# Mutating a minibinder against NADH-quinone oxidoreductase

The most distinctive residue at this site is a helix-borne glutamate, a charged side chain among largely hydrophobic neighbours. It belongs to NADH-quinone oxidoreductase from Candidatus Rokubacteria bacterium, which our 70-residue minibinder meets with helices 1 and 3.

Target sequence: MTAADARARIQERFGMNAIADGGLAVTLPRERWQEFGRFAREELGCRYFNWLSAVDWKDQGLEVLCRVENLDAALVLTMRTRLAAGETACPTLTALYRGADWMERECYDMFGVVFEGHPDLRRILLSEDWEGYPLRKDYAVDTPFAPYR

Starting binder: QEYSEDDEKEERKIIRLAIKILIKINYGEATKKEIYEVLKLLQEYAKNGNYFIAHLLLTRIIIYYRLIYQ

Every structure and outcome here is computed rather than measured. Each design is built on the running best and compared with it, and all mutations are in the binder.

## Leu57Phe

Honestly, the Leu57Phe mutant looks like a step backward in the prediction. Leu57, on helix 3, rests against target Leu125, whereas the phenylalanine version has no reliable placement. The ring may be too bulky there.

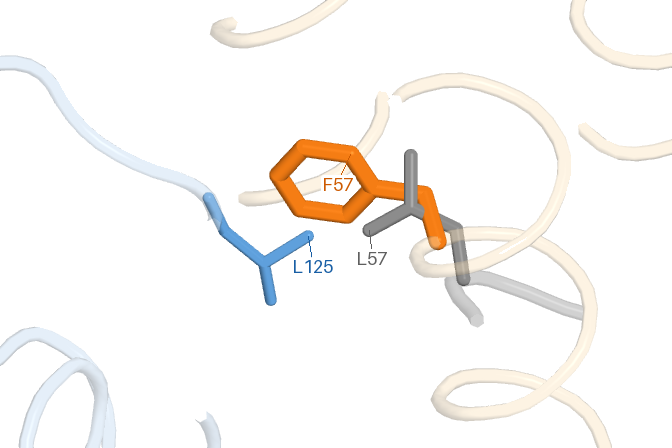
Leu57Phe beside target Leu125, with the old side chain gray, the new one orange and target residues blue. Dashes in these pictures mark polar contacts in a single prediction; only those that persist from model to model count as bonds in the text.

## Tyr27Asp and Arg66Phe

There is reason to expect that Tyr27Asp with Arg66Phe makes binding weaker. Tyr27, on helix 1, hydrogen-bonds to the backbone of target Lys137 and touches Val141, while Arg66, on helix 3, sits near the like-charged target Arg67. Neither replacement keeps a consistent contact. Losing the tyrosine plausibly outweighs any relief from repulsion, but the pair cannot be separated.

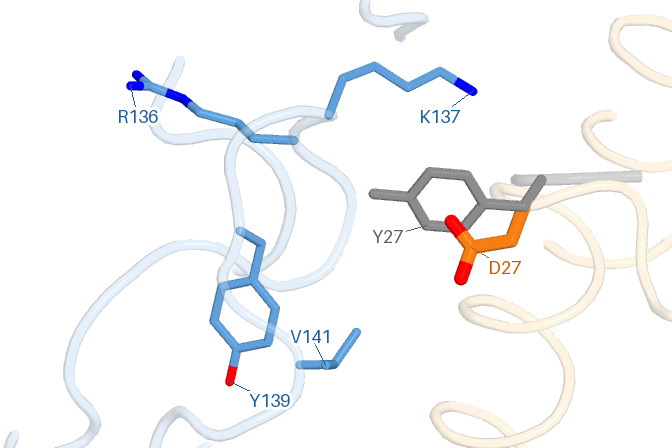
Tyr27Asp with target Arg136, Lys137, Tyr139 and Val141.

## Arg60Asn

According to the prediction, Arg60Asn binds worse than the running best. Arg60, on helix 3, forms a salt bridge with target Glu106 and a hydrogen bond with Ser53. Asparagine still touches and hydrogen-bonds to Glu106, but loses the charge pairing and Ser53. Binder Ile19, Leu22 and Ile53 also lose packing, suggesting that a small side chain here loosens the wider interface.

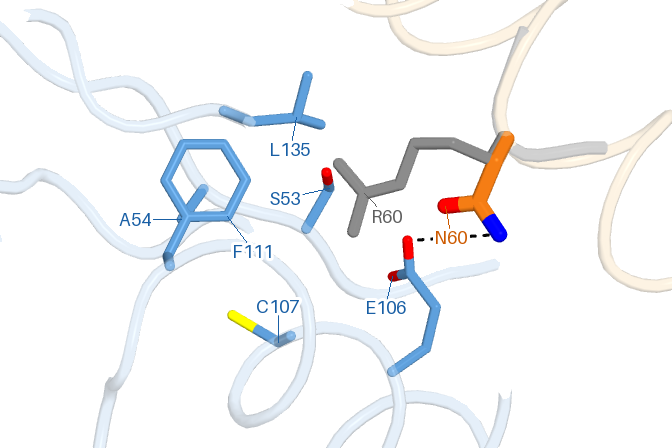
Arg60Asn with target Ser53, Glu106, Phe111 and Leu135.

## Arg16Lys

Carrying Arg16Lys, the binder is predicted to bind much like the running best. This helix 1 position keeps its charge and trades target Tyr148 for Phe145, apparently an even exchange of aromatic partners. The mutation is not kept.

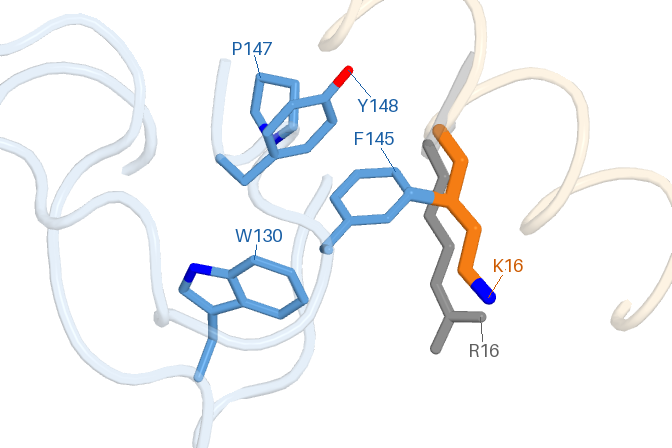
Arg16Lys with target Trp130, Phe145, Pro147 and Tyr148.

## Lys20Asn

The Lys20Asn mutant looks like a wash in the model. Lys20, on helix 1, has no lasting contact, and asparagine only grazes target Phe145. The starting binder remains the running best.

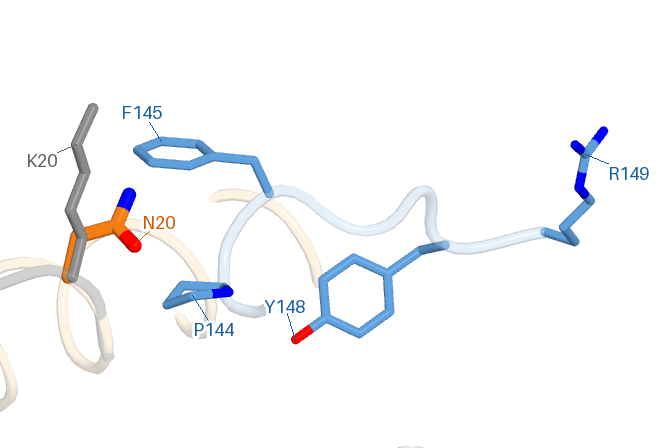
Lys20Asn with target Pro144, Phe145, Tyr148 and Arg149.

## Ile19Tyr

Expect Ile19Tyr to make binding far weaker. Ile19, on helix 1, nestles among target Met110, Leu126 and Pro134. With tyrosine, the binder finds no convincing position, probably because this hydrophobic pocket cannot hold a large ring with a polar tip.

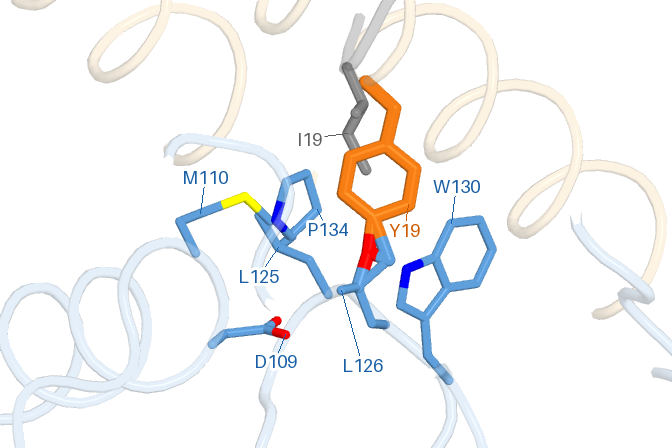
Ile19Tyr with target Met110, Leu126, Trp130 and Pro134.

## Glu11Tyr and Asn26Lys

According to the prediction, the Glu11Tyr and Asn26Lys variant binds better than the running best. Both sit on helix 1. Glu11 has no regular partner, while Tyr11 hydrogen-bonds to the backbone of target Leu125.

Asn26 hydrogen-bonds with target Leu135 and Lys137. Lys26 instead bonds to the backbone of Pro134 and Arg136 and lies along Leu135, Arg136 and Lys137. An amine on a long flexible stem suits a loop's exposed carbonyls, although either mutation could supply the gain. Both carry forward.

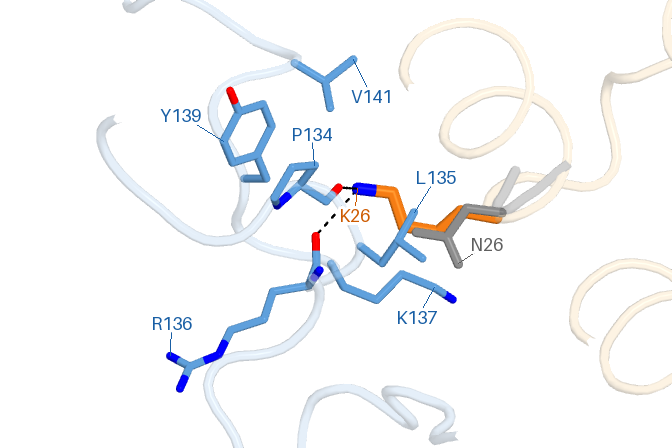
Asn26Lys with target Pro134, Leu135, Arg136 and Lys137.

## Tyr11Phe and Arg60Leu

Carrying Tyr11Phe and Arg60Leu, the binder is predicted to bind far worse. Phenylalanine lacks the hydroxyl for bonding to target Leu125, and leucine cannot reproduce arginine's polar links to target Ser53 and Glu106. No dependable arrangement emerges, and this design alone cannot divide the blame.

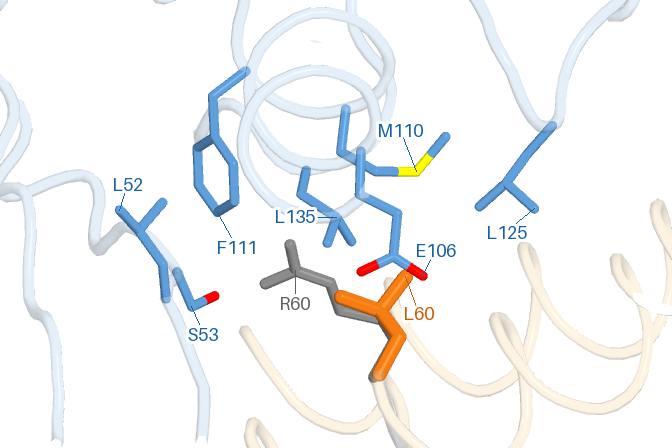
Arg60Leu with target Ser53, Glu106, Met110 and Phe111.

## Arg60Leu

Honestly, Arg60Leu alone looks like a big step backward in the model. Even with Tyr11 intact, the binder has no trustworthy placement once leucine replaces the arginine spanning target Ser53 and Glu106. This mutation could thus account for the previous result, leaving the cost of Tyr11Phe unknown.

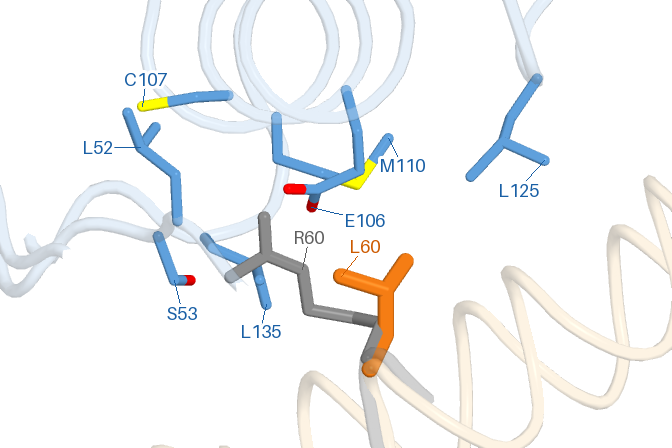
Arg60Leu with target Ser53, Glu106, Cys107 and Met110.

## Lys26Glu and Ile68Val

There is reason to expect that Lys26Glu with Ile68Val makes binding far weaker. Lys26 donates hydrogen bonds to the backbone of target Pro134 and Arg136, and Ile68, on helix 3, leans on target Val55. The variant's placement is uncertain. Glutamate cannot donate those bonds and valine has less reach, so either or both may be responsible.

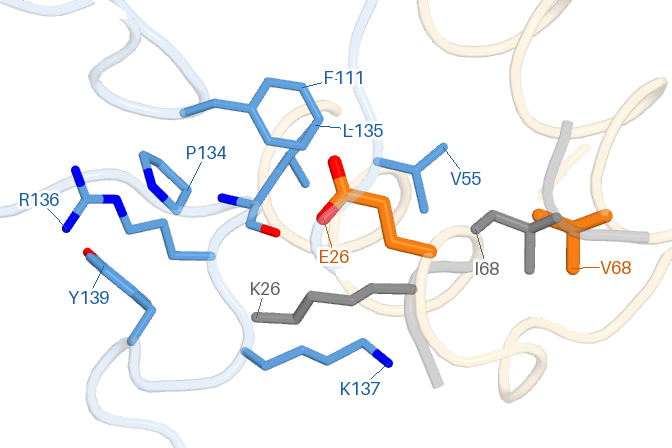
Lys26Glu and Ile68Val, laid onto the earlier design's pose, with target Val55, Pro134 and Arg136.

## Leu67Met

By the prediction, Leu67Met binds far worse than the running best. Leu67, on helix 3, sits against the target's strand residues Val55 and Leu65, while the methionine variant has no well-defined binding position. Leucine's branched shape may matter, though the contacts do not explain so large a drop.

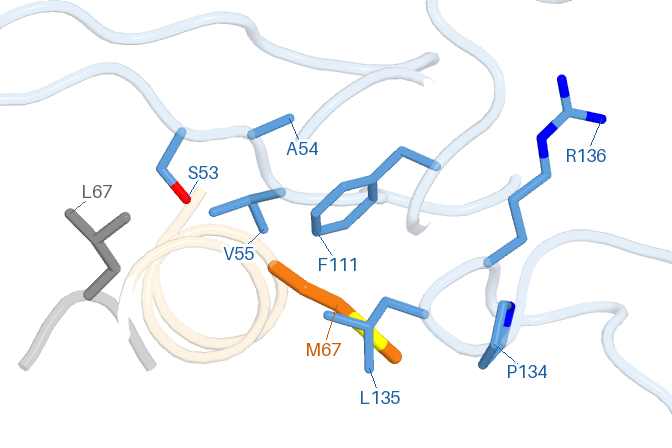
Leu67Met, laid onto the earlier design's pose, with target Val55, Phe111 and Leu135.

## Arg66Tyr

Carrying Arg66Tyr, the binder is expected to bind better. In the running best, Arg66 has no persistent contact, and tyrosine only brushes target Arg67. Removing a positive charge from that neighbourhood may help, but the evidence is thin. Tyr66 is kept.

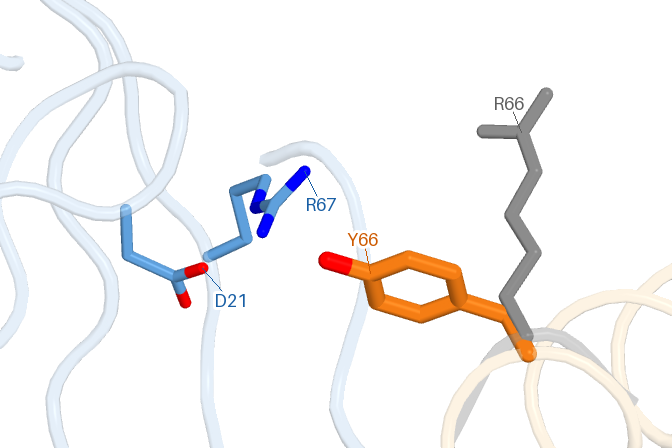
Arg66Tyr with target Asp21 and Arg67.

## Ile63Val

The Ile63Val mutant looks like an improvement in the prediction. Both side chains meet target Trp51 from helix 3. Elsewhere, binder Arg60 gains contact with target Phe111, while binder Phe52 loses target Ile124. Trimming a carbon may let the helix settle differently. Val63 carries forward.

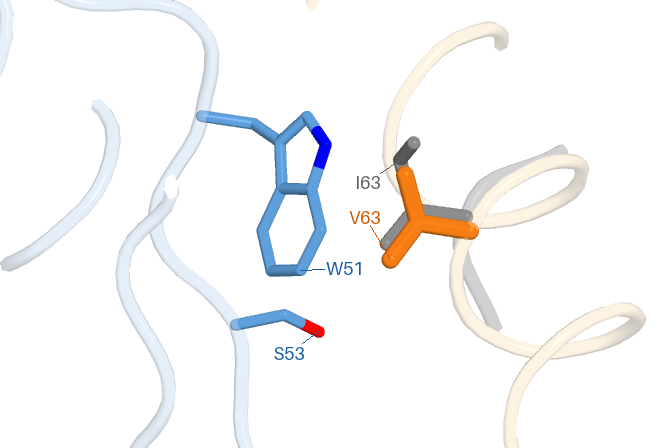
Ile63Val with target Trp51 and Ser53.

## Arg60Phe

There is reason to expect that Arg60Phe makes binding stronger. Phenylalanine gives up the salt bridge to target Glu106, the Ser53 hydrogen bond and the Phe111 contact, yet stays against Glu106 and reaches Met110 and Leu135. Binder Ile68 regains target Val55, while binder Ile53 loses target Leu125.

So the salt bridge is dispensable here. Perhaps long arginine and broad phenylalanine fill a space that asparagine and leucine cannot, though those smaller residues appear only in earlier backgrounds. Phe60 joins the running best.

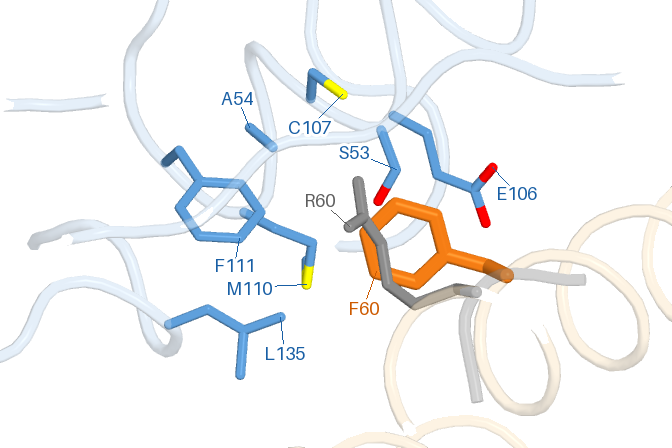
Arg60Phe with target Ser53, Glu106, Met110 and Leu135.

## Leu56Tyr and Tyr66His

According to the prediction, Leu56Tyr with Tyr66His binds far worse. Leu56, on helix 3, fits against target Trp102, Glu106 and Ile124, whereas Tyr56 has no stable partner. The binder shifts, and His66 meets target Trp102 where Tyr66 skims Asp21 and Arg67. Binder Tyr11, Ile19 and Ile68 lose contacts too. Crowding at position 56 is a possible cause, but neither mutation is isolated.

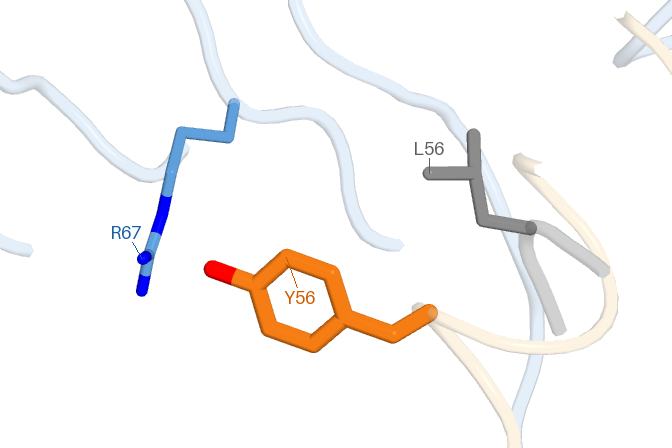
Leu56Tyr, with the old binder laid onto the new pose and target Arg67 drawn.

## Arg12Glu

Carrying Arg12Glu, the binder has far worse predicted binding. Neither side chain at this helix 1 position steadily engages the target, yet the binder moves and Tyr11 loses its bond to target Leu125. Charge reversal might act indirectly, but the local contacts offer no explanation.

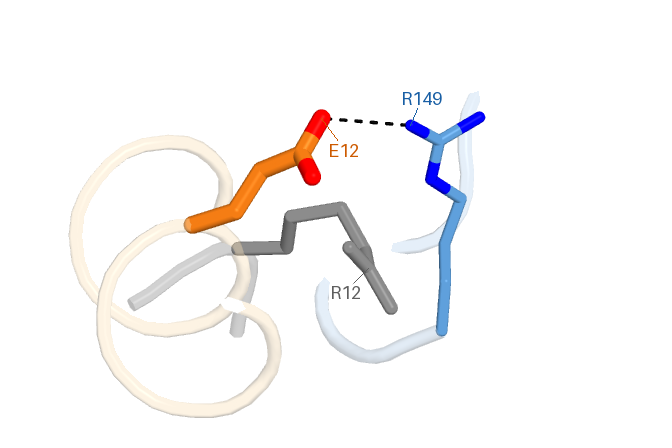
Arg12Glu with target Arg149.

## The final design and what the target wants

The overall best combines Glu11Tyr, Asn26Lys, Arg60Phe, Ile63Val and Arg66Tyr. It is predicted to bind far better than the start, with a confidently modelled interface.

Final binder: QEYSEDDEKEYRKIIRLAIKILIKIKYGEATKKEIYEVLKLLQEYAKNGNYFIAHLLLTFIIVYYYLIYQ

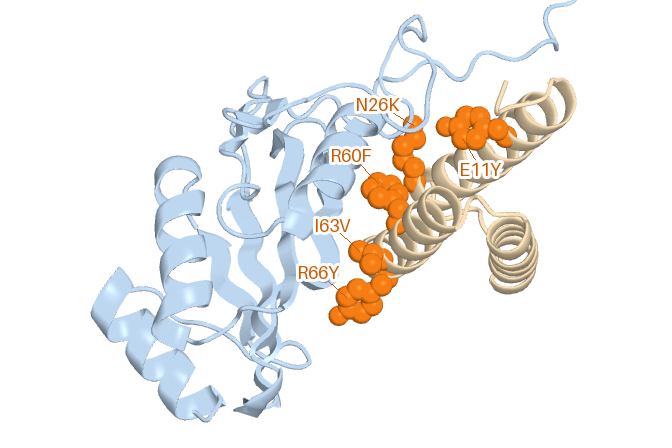
The final complex, with the target pale blue, the binder pale orange and side chains that differ from the start as orange spheres.

On binder helix 1, the predictions favor aliphatic side chains at 15, 19, 22 and 23, covering target Met110, Leu125, Leu126, Pro134 and Leu135. Flanking them, Tyr11 and Lys26, favored as a pair, donate hydrogen bonds to the target's loop backbone, and Tyr27 covers target Val141.

On helix 3, they favor a large side chain at 60, with phenylalanine the best tried, plus compact valine at 63, tyrosine at 66 and leucines at 56, 57 and 67. Binder Phe52, Tyr64 and Ile68 complete the face against target Trp102, Phe111 and Val55, respectively.

The predictions argue against tyrosine at 19, phenylalanine at 57, asparagine or leucine at 60, methionine at 67 and glutamate at 12. Acidic residues at 26 or 27 and tyrosine at 56 also look risky, although that evidence comes only from paired mutations.